# Reading a minibinder interface on a DUF167 family protein

The target is a DUF167 family protein from Sneathiella, possibly a single domain of it, and the starting design is a 77-residue minibinder. All structures and binding effects here are computational predictions, with no experimental measurements behind them.

Target sequence: MSFLSTVDEKAWFRHADGLNLRVRLTPSASANRMQGVEKSGDGLTRAKVAVTVVPEKGKANKALIKILSKHLGVAQRDIDLVSGATDRNKTLLLKGDADSLEKTLKRLFAPVQ

Starting design: EEEEEDEGLSEEEKKKKKERRKLSRIVDKLYKKIDEEFEKLIKEFSEELGNPEIARILSIMQNIAAKIYVAILYALQ

A model of the two together, with the target as the first chain:
């Protein structure tokens, strides 16, 4: 009844090494953008990120990691792709202090509600 | 730098934290493989086999696996 009932409302969840972040990636966009959060059709909430690079051979994934690194202050080597290597719906591990990362994510991707 | 919180922990707490990290990384590897397989099957049924109903069921299963992954991570804390 506790933490599982709220896990779908946030785009992030705790991991022993930091936080996992759910992302919906839009490649080949006109500009690199951090576009807030959305609840997807599968009921999971994701942070929307747009990148200008094309979605081939990991280019979009690398661009995503660079943008997250810049905005979150996490080294690129500390951002791992956990799921969605070829899918626009991705989960990434952000290594670091979970409480600090959560505060940053709340500012960056504050839920509408 | 993120290890600065460890300076305030007992030796027993540091050992438990290290073990949780190790277990979480093992669970990450397992989940990554499972998610990759669902991704392949969903694409195959939706694109090559033309069966969107099965692809949708597989997507529901993938979503459940994602939630189970979160539950496992929280149980390890």
């Amino acid at each position: 009844m506790s933490f599982l009932s709220t896990v779908d409302e946030k785009a992030w969840f705790r991991h022993a090494d930091g936080l996992n972040l759910r992302v919906r990636l839009t490649p080949s966009a006109s500009a690199n953008r951090m576009q807030g959060v959305e609840k997807s059709g599968d009921g999971l909430t994701r942070a929307k990120v747009a990148v200008t690079v094309v979605p081939e051979k990991g280019k979009a994934n690398k661009a995503l990691i660079k943008i997250l690194s810049k905005h979150l202050g996490v080294a690129q080597r500390d951002i791992d792709l956990v799921s969605g290597a070829t899918d626009r719906n991705k989960t990434l591990l952000l290594k670091g202090d979970a409480d600090s990362l959560e505060k940053t994510l709340k500012r960056l991707f504050a839920p509408v509600q | 730098e993120e290890e600065e919180e460890d300076e305030g922990l007992s030796e027993e707490e540091k050992k438990k934290k290290k073990e949780r990290r190790k277990l979480s990384r093992i669970v990450d590897k397992l989940y990554k493989k499972i998610d990759e397989e669902f991704e392949k099957l969903i694409k195959e049924f939706s694109e090559e086999l033309g069966n969107p109903e099965i692809a949708r069921i597989l997507s529901i299963m993938q979503n459940i696996a994602a939630k189970i992954y979160v539950a496992i991570l929280y149980a390890l804390q």

The binder lays two helices against the target's strands and neighbouring loops. Helix 1 runs from the target's His15–Asp17 loop, past Val82 and Ser83, to the Gly84–Asp87 loop. Helix 2 rests on a largely hydrophobic surface that includes target Phe3, Val7, Phe13 and Leu44. Each candidate mutates the binder and is compared with the current lead, initially the starting design.

## 1. Candidate Y74F

Binder Tyr74, on helix 2, packs against target Phe3, Phe13 and Arg14 and hydrogen-bonds to the Arg14 backbone. Y74F removes its hydroxyl.

The predicted outcome is no real change in binding, so the lead stands. Phe74 touches only target Phe3, which binder Val70 now reaches too. The tyrosine's hydrogen bond apparently contributes little overall.

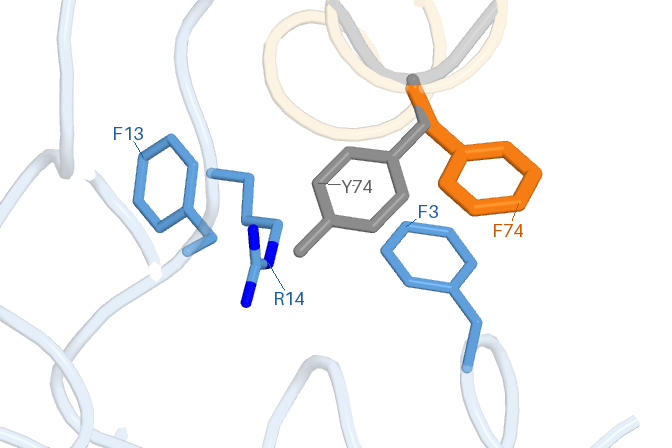
Y74F beside target Phe3, Phe13 and Arg14, with the old side chain gray, the new one orange and target residues blue. Here and below, any dashes link polar atoms that lie close in one sampled model; the text goes by what most predictions agree on, which may be fewer bonds.

## 2. Candidate K67R

Binder Lys67, on helix 2, lies against target Leu44. K67R keeps the positive charge but spreads it over a guanidinium group.

K67R is predicted to improve binding and becomes the current lead. Arg67 retains the Leu44 contact, adding a salt bridge to target Asp8 and a hydrogen bond to the backbone of target Asp42. Arginine's reach and extra donors plausibly let it engage partners that lysine misses.

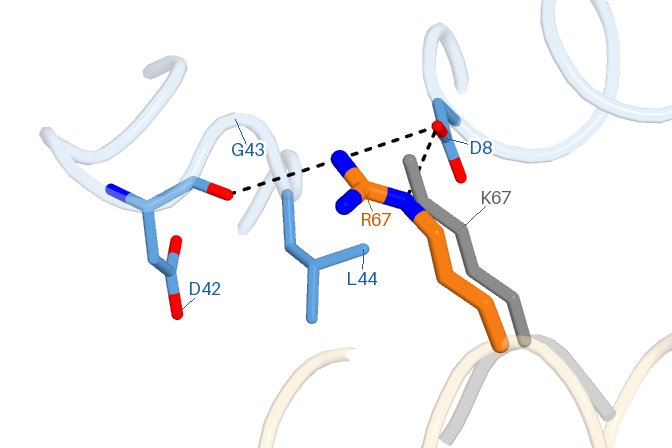
K67R with target Asp8, Asp42, Gly43 and Leu44.

## 3. Candidate R67V

R67V puts a short, nonpolar side chain in place of the arginine that links the binder to target Asp8, Asp42 and Leu44.

In the model, binding holds, and the lead keeps Arg67. Valine gives up those contacts and, along with binder Ala71, meets target Phe3. Elsewhere, binder Asn63 trades a hydrogen bond to target Asp42 for packing, and binder Glu39 loosens its hold on target Thr86 and Asp87. New hydrophobic contact may offset the losses, so a positive charge seems optional here.

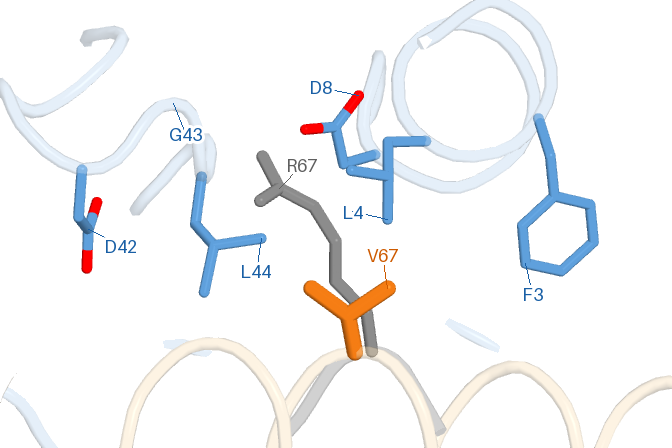
R67V with target Phe3, Asp8, Asp42 and Leu44.

## 4. Candidate Y74F

Y74F is now tried alongside Arg67. In this lead, binder Tyr74 touches target Phe3, Val7, Phe13 and Arg14, still bonding to the Arg14 backbone.

The computed outcome is essentially unchanged binding, and the mutation is not kept. Phe74 has no consistent partner, and binder Asn63 loses its hydrogen bond to the target's Asp42 backbone. A ring can evidently make many contacts without being important.

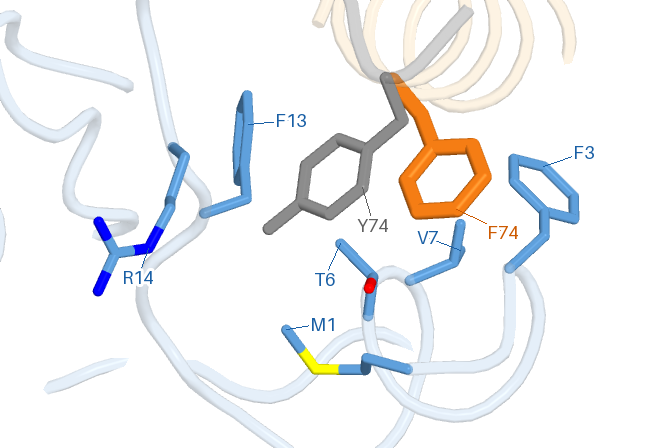
Y74F with target Phe3, Val7, Phe13 and Arg14.

## 5. Candidate A66I

Binder Ala66, on helix 2, only grazes target Leu44. A66I introduces a larger, branched hydrophobic group.

A66I is expected to impair binding and is dropped. The variant cannot be placed reliably on the target, so its contacts are unknown. Perhaps the gap beside alanine is too small for isoleucine.

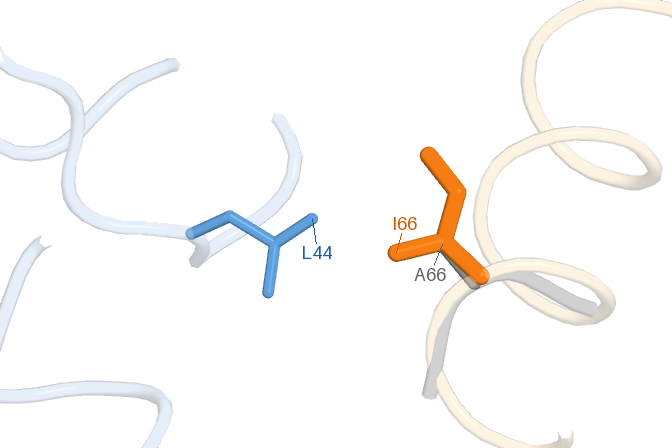
A66I beside target Leu44.

## 6. Candidate K32Y with E39A

Both positions are on helix 1. Binder Lys32 brushes target Leu81 and Val82, while binder Glu39 packs against target Thr86 and hydrogen-bonds to its side chain and to the backbone of Thr86 and Asp87. K32Y adds a ring, and E39A removes a carboxylate.

Together, their predicted consequence is much worse binding, and neither is kept. No dependable bound arrangement emerges. Crowding at position 32 or lost hydrogen bonds at 39 could be responsible, but this candidate cannot separate them.

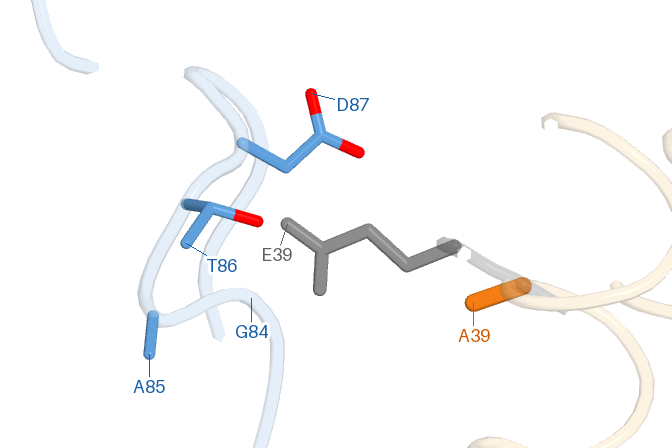
E39A beside the target loop of Gly84, Ala85, Thr86 and Asp87.

## 7. Candidate Y31F

Binder Tyr31, on helix 1, rests on target Val82 and Ser83. Y31F keeps the ring and removes the hydroxyl.

The modelled outcome is a loss of binding, so Tyr31 stays. The variant's position on the target is uncertain. The contacts do not explain this, since the tyrosine shows no hydrogen bond to the target.

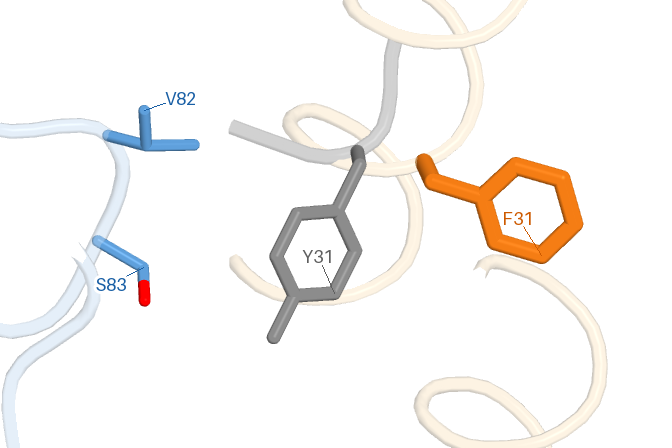
Y31F with target Val82 and Ser83.

## 8. Candidate R67D

R67D reverses the charge of binder Arg67, which pairs with target Asp8, bonds to the Asp42 backbone and lies on Leu44.

R67D is predicted to impair binding severely and is discarded. The model settles on no convincing complex. Because valine is tolerated, losing arginine is an insufficient explanation. More likely, a carboxylate is repelled by target Asp8 and Asp42 and offers little hydrophobic packing in return.

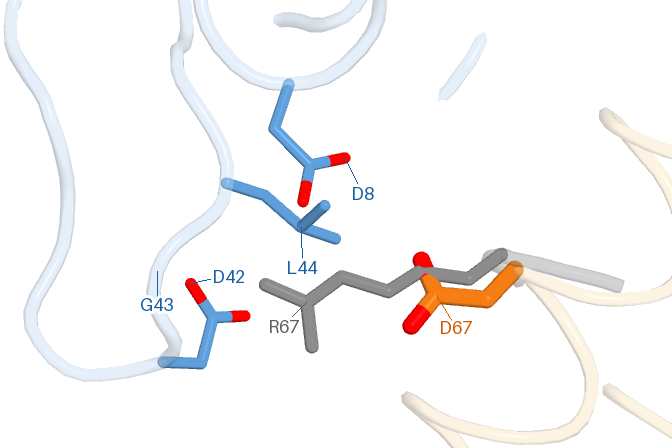
R67D, laid onto the earlier design's pose, with target Asp8, Asp42 and Leu44.

## 9. Candidate D28T

Binder Asp28, on helix 1, packs against target His15 and hydrogen-bonds to it. D28T substitutes a small, neutral side chain bearing a hydroxyl and a methyl.

Here computed binding improves, and D28T joins K67R in the current lead. Thr28 keeps a hydrogen bond to His15 and packs against target Val82. Binder Ser24, Lys32 and Glu39 gain contact with target His15, Val82 and Gly84 respectively, though Glu39 loses its bond to the Asp87 backbone. Threonine probably suits a spot with one polar and one nonpolar neighbour.

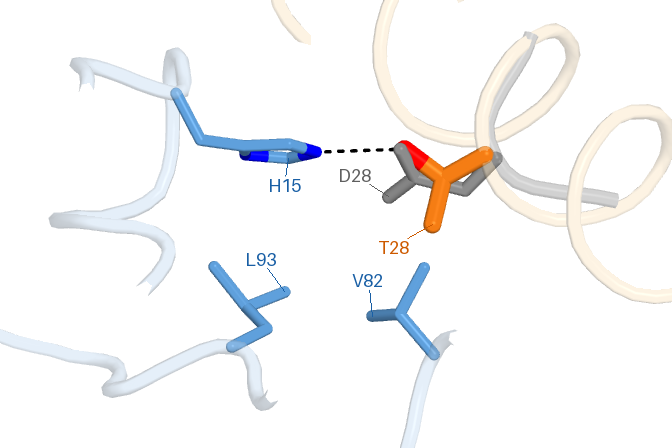
D28T with target His15, Val82 and Leu93.

## 10. Candidate K32W

Binder Lys32 now lies against target Val82. K32W replaces its flexible chain with a broad, rigid indole.

The predicted outcome is a large loss of binding, and Lys32 remains. No trustworthy placement is found. The ring may not fit against this strand, which would also be consistent with the double mutant containing K32Y.

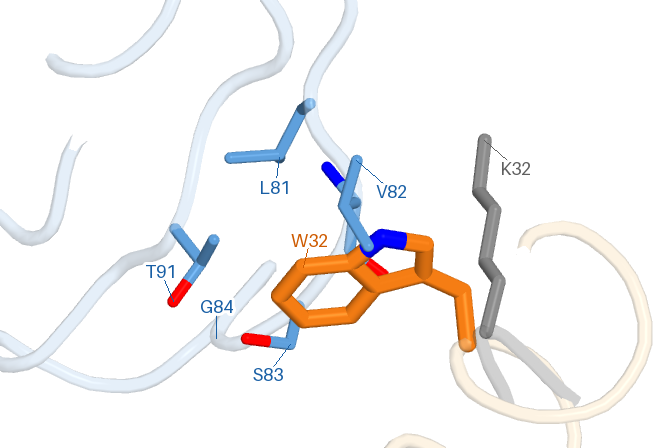
K32W, laid onto the earlier design's pose, with target Leu81, Val82, Ser83 and Gly84.

## 11. Candidate L73S with Y74E

Near the end of helix 2, binder Leu73 touches target Phe13 and His15, while binder Tyr74 in this lead touches only target Phe3. L73S and Y74E make both positions smaller and more polar.

The pair is expected to improve binding, and both enter the current lead. Ser73 and Glu74 each pack against target Phe13, and Ser73 hydrogen-bonds to target Asn20 and the Arg14 backbone. Binder Ser24 switches from packing to hydrogen bonding with target His15, while binder Tyr69 and Gln77 gain contact with target Asn20 and Arg14 respectively. Binder Arg67 loses its salt bridge to target Asp8, and binder Val70 leaves target Val7.

Less bulk may let the helix settle against the strand's polar groups, although neither mutation can be credited alone.

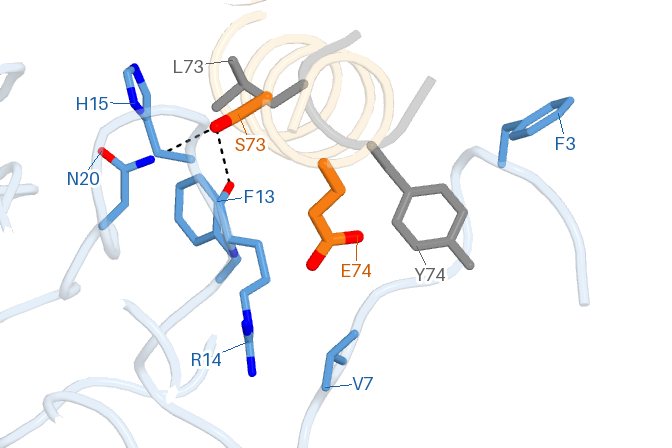
L73S and Y74E with target Phe3, Phe13, Arg14, His15 and Asn20.

## 12. Candidate E39D

Binder Glu39 packs against target Gly84 and Thr86, hydrogen-bonding to the Thr86 side chain and the backbone of Ala85 and Thr86. It also sits near the like-charged target Asp87. E39D shortens it by one methylene.

The modelled consequence is that binding worsens, so Glu39 stays. Asp39 loses the packing and hydrogen bonds yet remains close to Asp87. It seems too short to grip the loop while still feeling the repulsion.

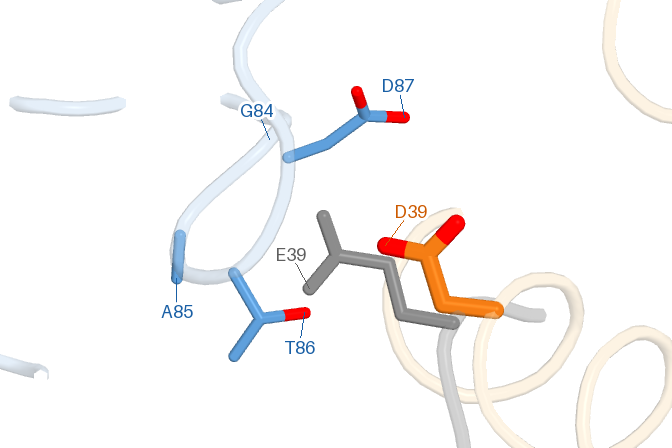
E39D with target Gly84, Ala85, Thr86 and Asp87.

## 13. Candidate E74W

Binder Glu74 lies against target Phe13. E74W places the largest aromatic side chain there.

The computed outcome is a steep loss of binding, and the lead keeps Glu74. Trp74 contacts target Phe3 instead. Binder Ser73 loses its hydrogen bonds to target Arg14 and Asn20, and binder Gln77 leaves target His15. The indole probably displaces the helix end, disrupting bonds that the earlier Tyr74 and Phe74 designs, with leucine at 73, did not have.

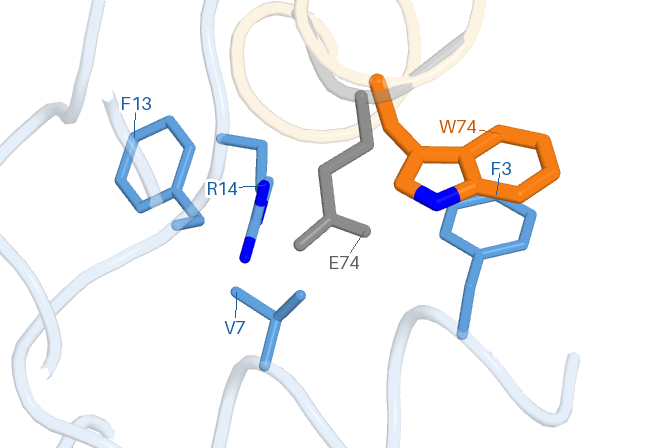
E74W with target Phe3, Val7, Phe13 and Arg14.

## 14. Candidate T28Y

Binder Thr28 hydrogen-bonds to target His15 and touches target Val82. T28Y moves the hydroxyl to the far end of a ring.

T28Y is predicted to weaken binding greatly and is not adopted. The bound geometry becomes uncertain. A site that accepts aspartate and prefers threonine likely lacks room for tyrosine.

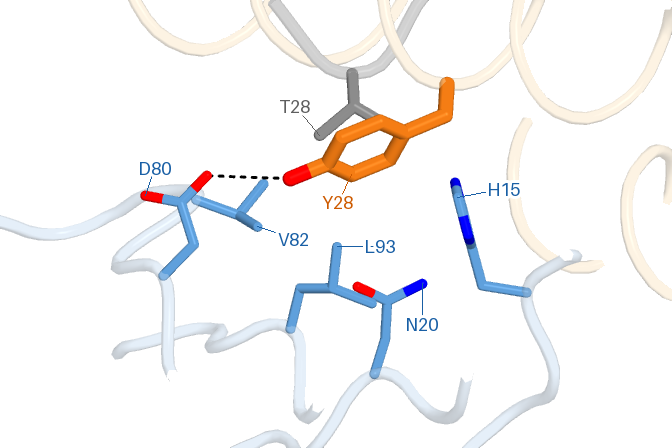
T28Y with target His15, Asn20, Asp80 and Val82.

## 15. Candidate Y31F

Y31F is tried in the current lead, where binder Tyr31 still rests on target Val82 and Ser83.

This time predicted binding worsens sharply, and Tyr31 is retained. Again the model offers no reliable complex. The hydroxyl appears to matter in both backgrounds, for reasons the contacts do not reveal.

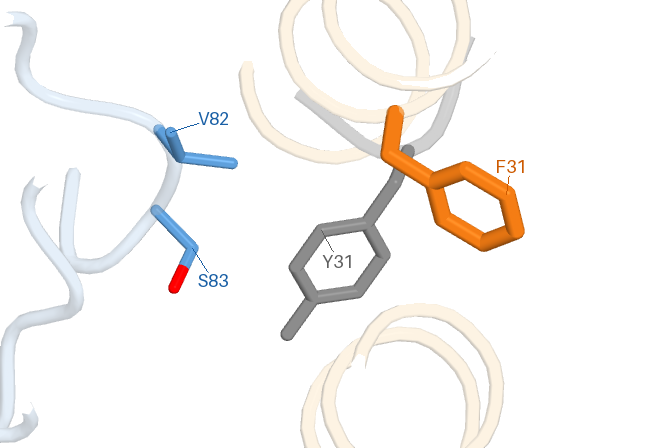
Y31F beside target Val82 and Ser83.

## 16. Candidate R21Y

Binder Arg21, on helix 1, packs against target Ala16, hydrogen-bonds to its backbone and forms a salt bridge with target Asp17. R21Y exchanges the charged group for a neutral ring.

The expected outcome is little change in binding, so the lead is unaltered. Tyr21 keeps only the packing against Ala16. The polar contacts may be dispensable because binder Arg25 also pairs with Asp17 in the lead.

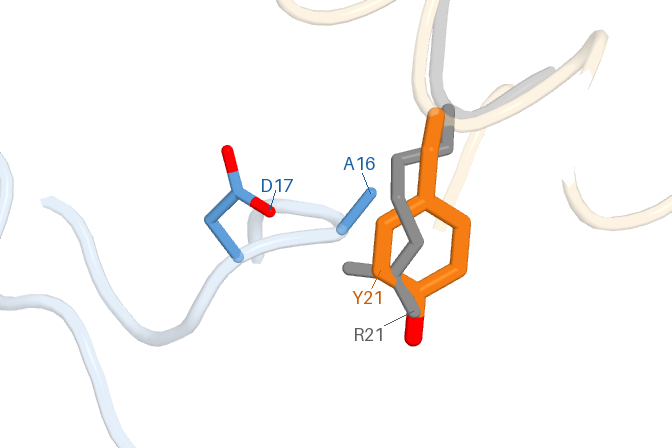
R21Y with target Ala16 and Asp17.

## What this target wants from a binder

The best design overall carries D28T, K67R, L73S and Y74E. It is predicted to bind far better than the start, with a confidently modelled interface.

Final design: EEEEEDEGLSEEEKKKKKERRKLSRIVTKLYKKIDEEFEKLIKEFSEELGNPEIARILSIMQNIAARIYVAISEALQ

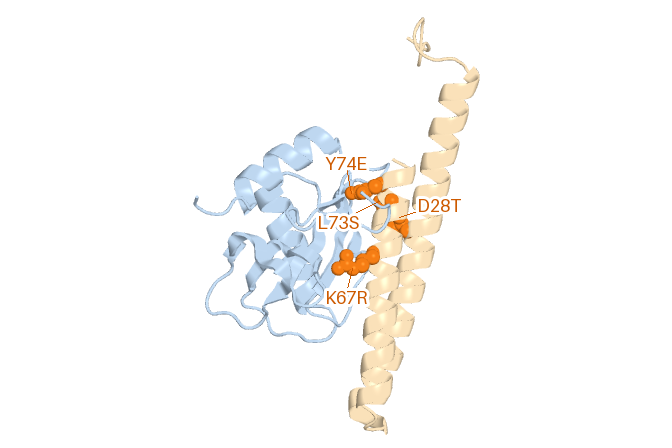
The final complex, with the target pale blue, the binder pale orange and side chains that differ from the start as orange spheres.

On helix 1, the predictions favor a small hydrogen-bonding residue at 28, with threonine serving both target His15 and Val82. They favor tyrosine at 31 over target Val82 and Ser83, flexible lysine at 32, and glutamate at 39, long enough to reach the target's Ala85–Thr86 backbone. Position 21 is more forgiving. Binder Ser24, Arg25 and Asp35 also make polar contacts but are untested.

On helix 2, the predictions favor alanine at 66, arginine or valine at 67, and the Ser73–Glu74 pair against target Phe13, with serine bonding to target Arg14 and Asn20. Binder Tyr69 and Val70, also untested, complete the packing around Phe13.

The predictions argue against large rings at 28 and 32, isoleucine at 66, tryptophan at 74, a negative charge at 67, a shorter acid at 39 and loss of the Tyr31 hydroxyl. Overall, they favor side chains sized to bring polar groups to the target's strands and loops over added hydrophobic bulk.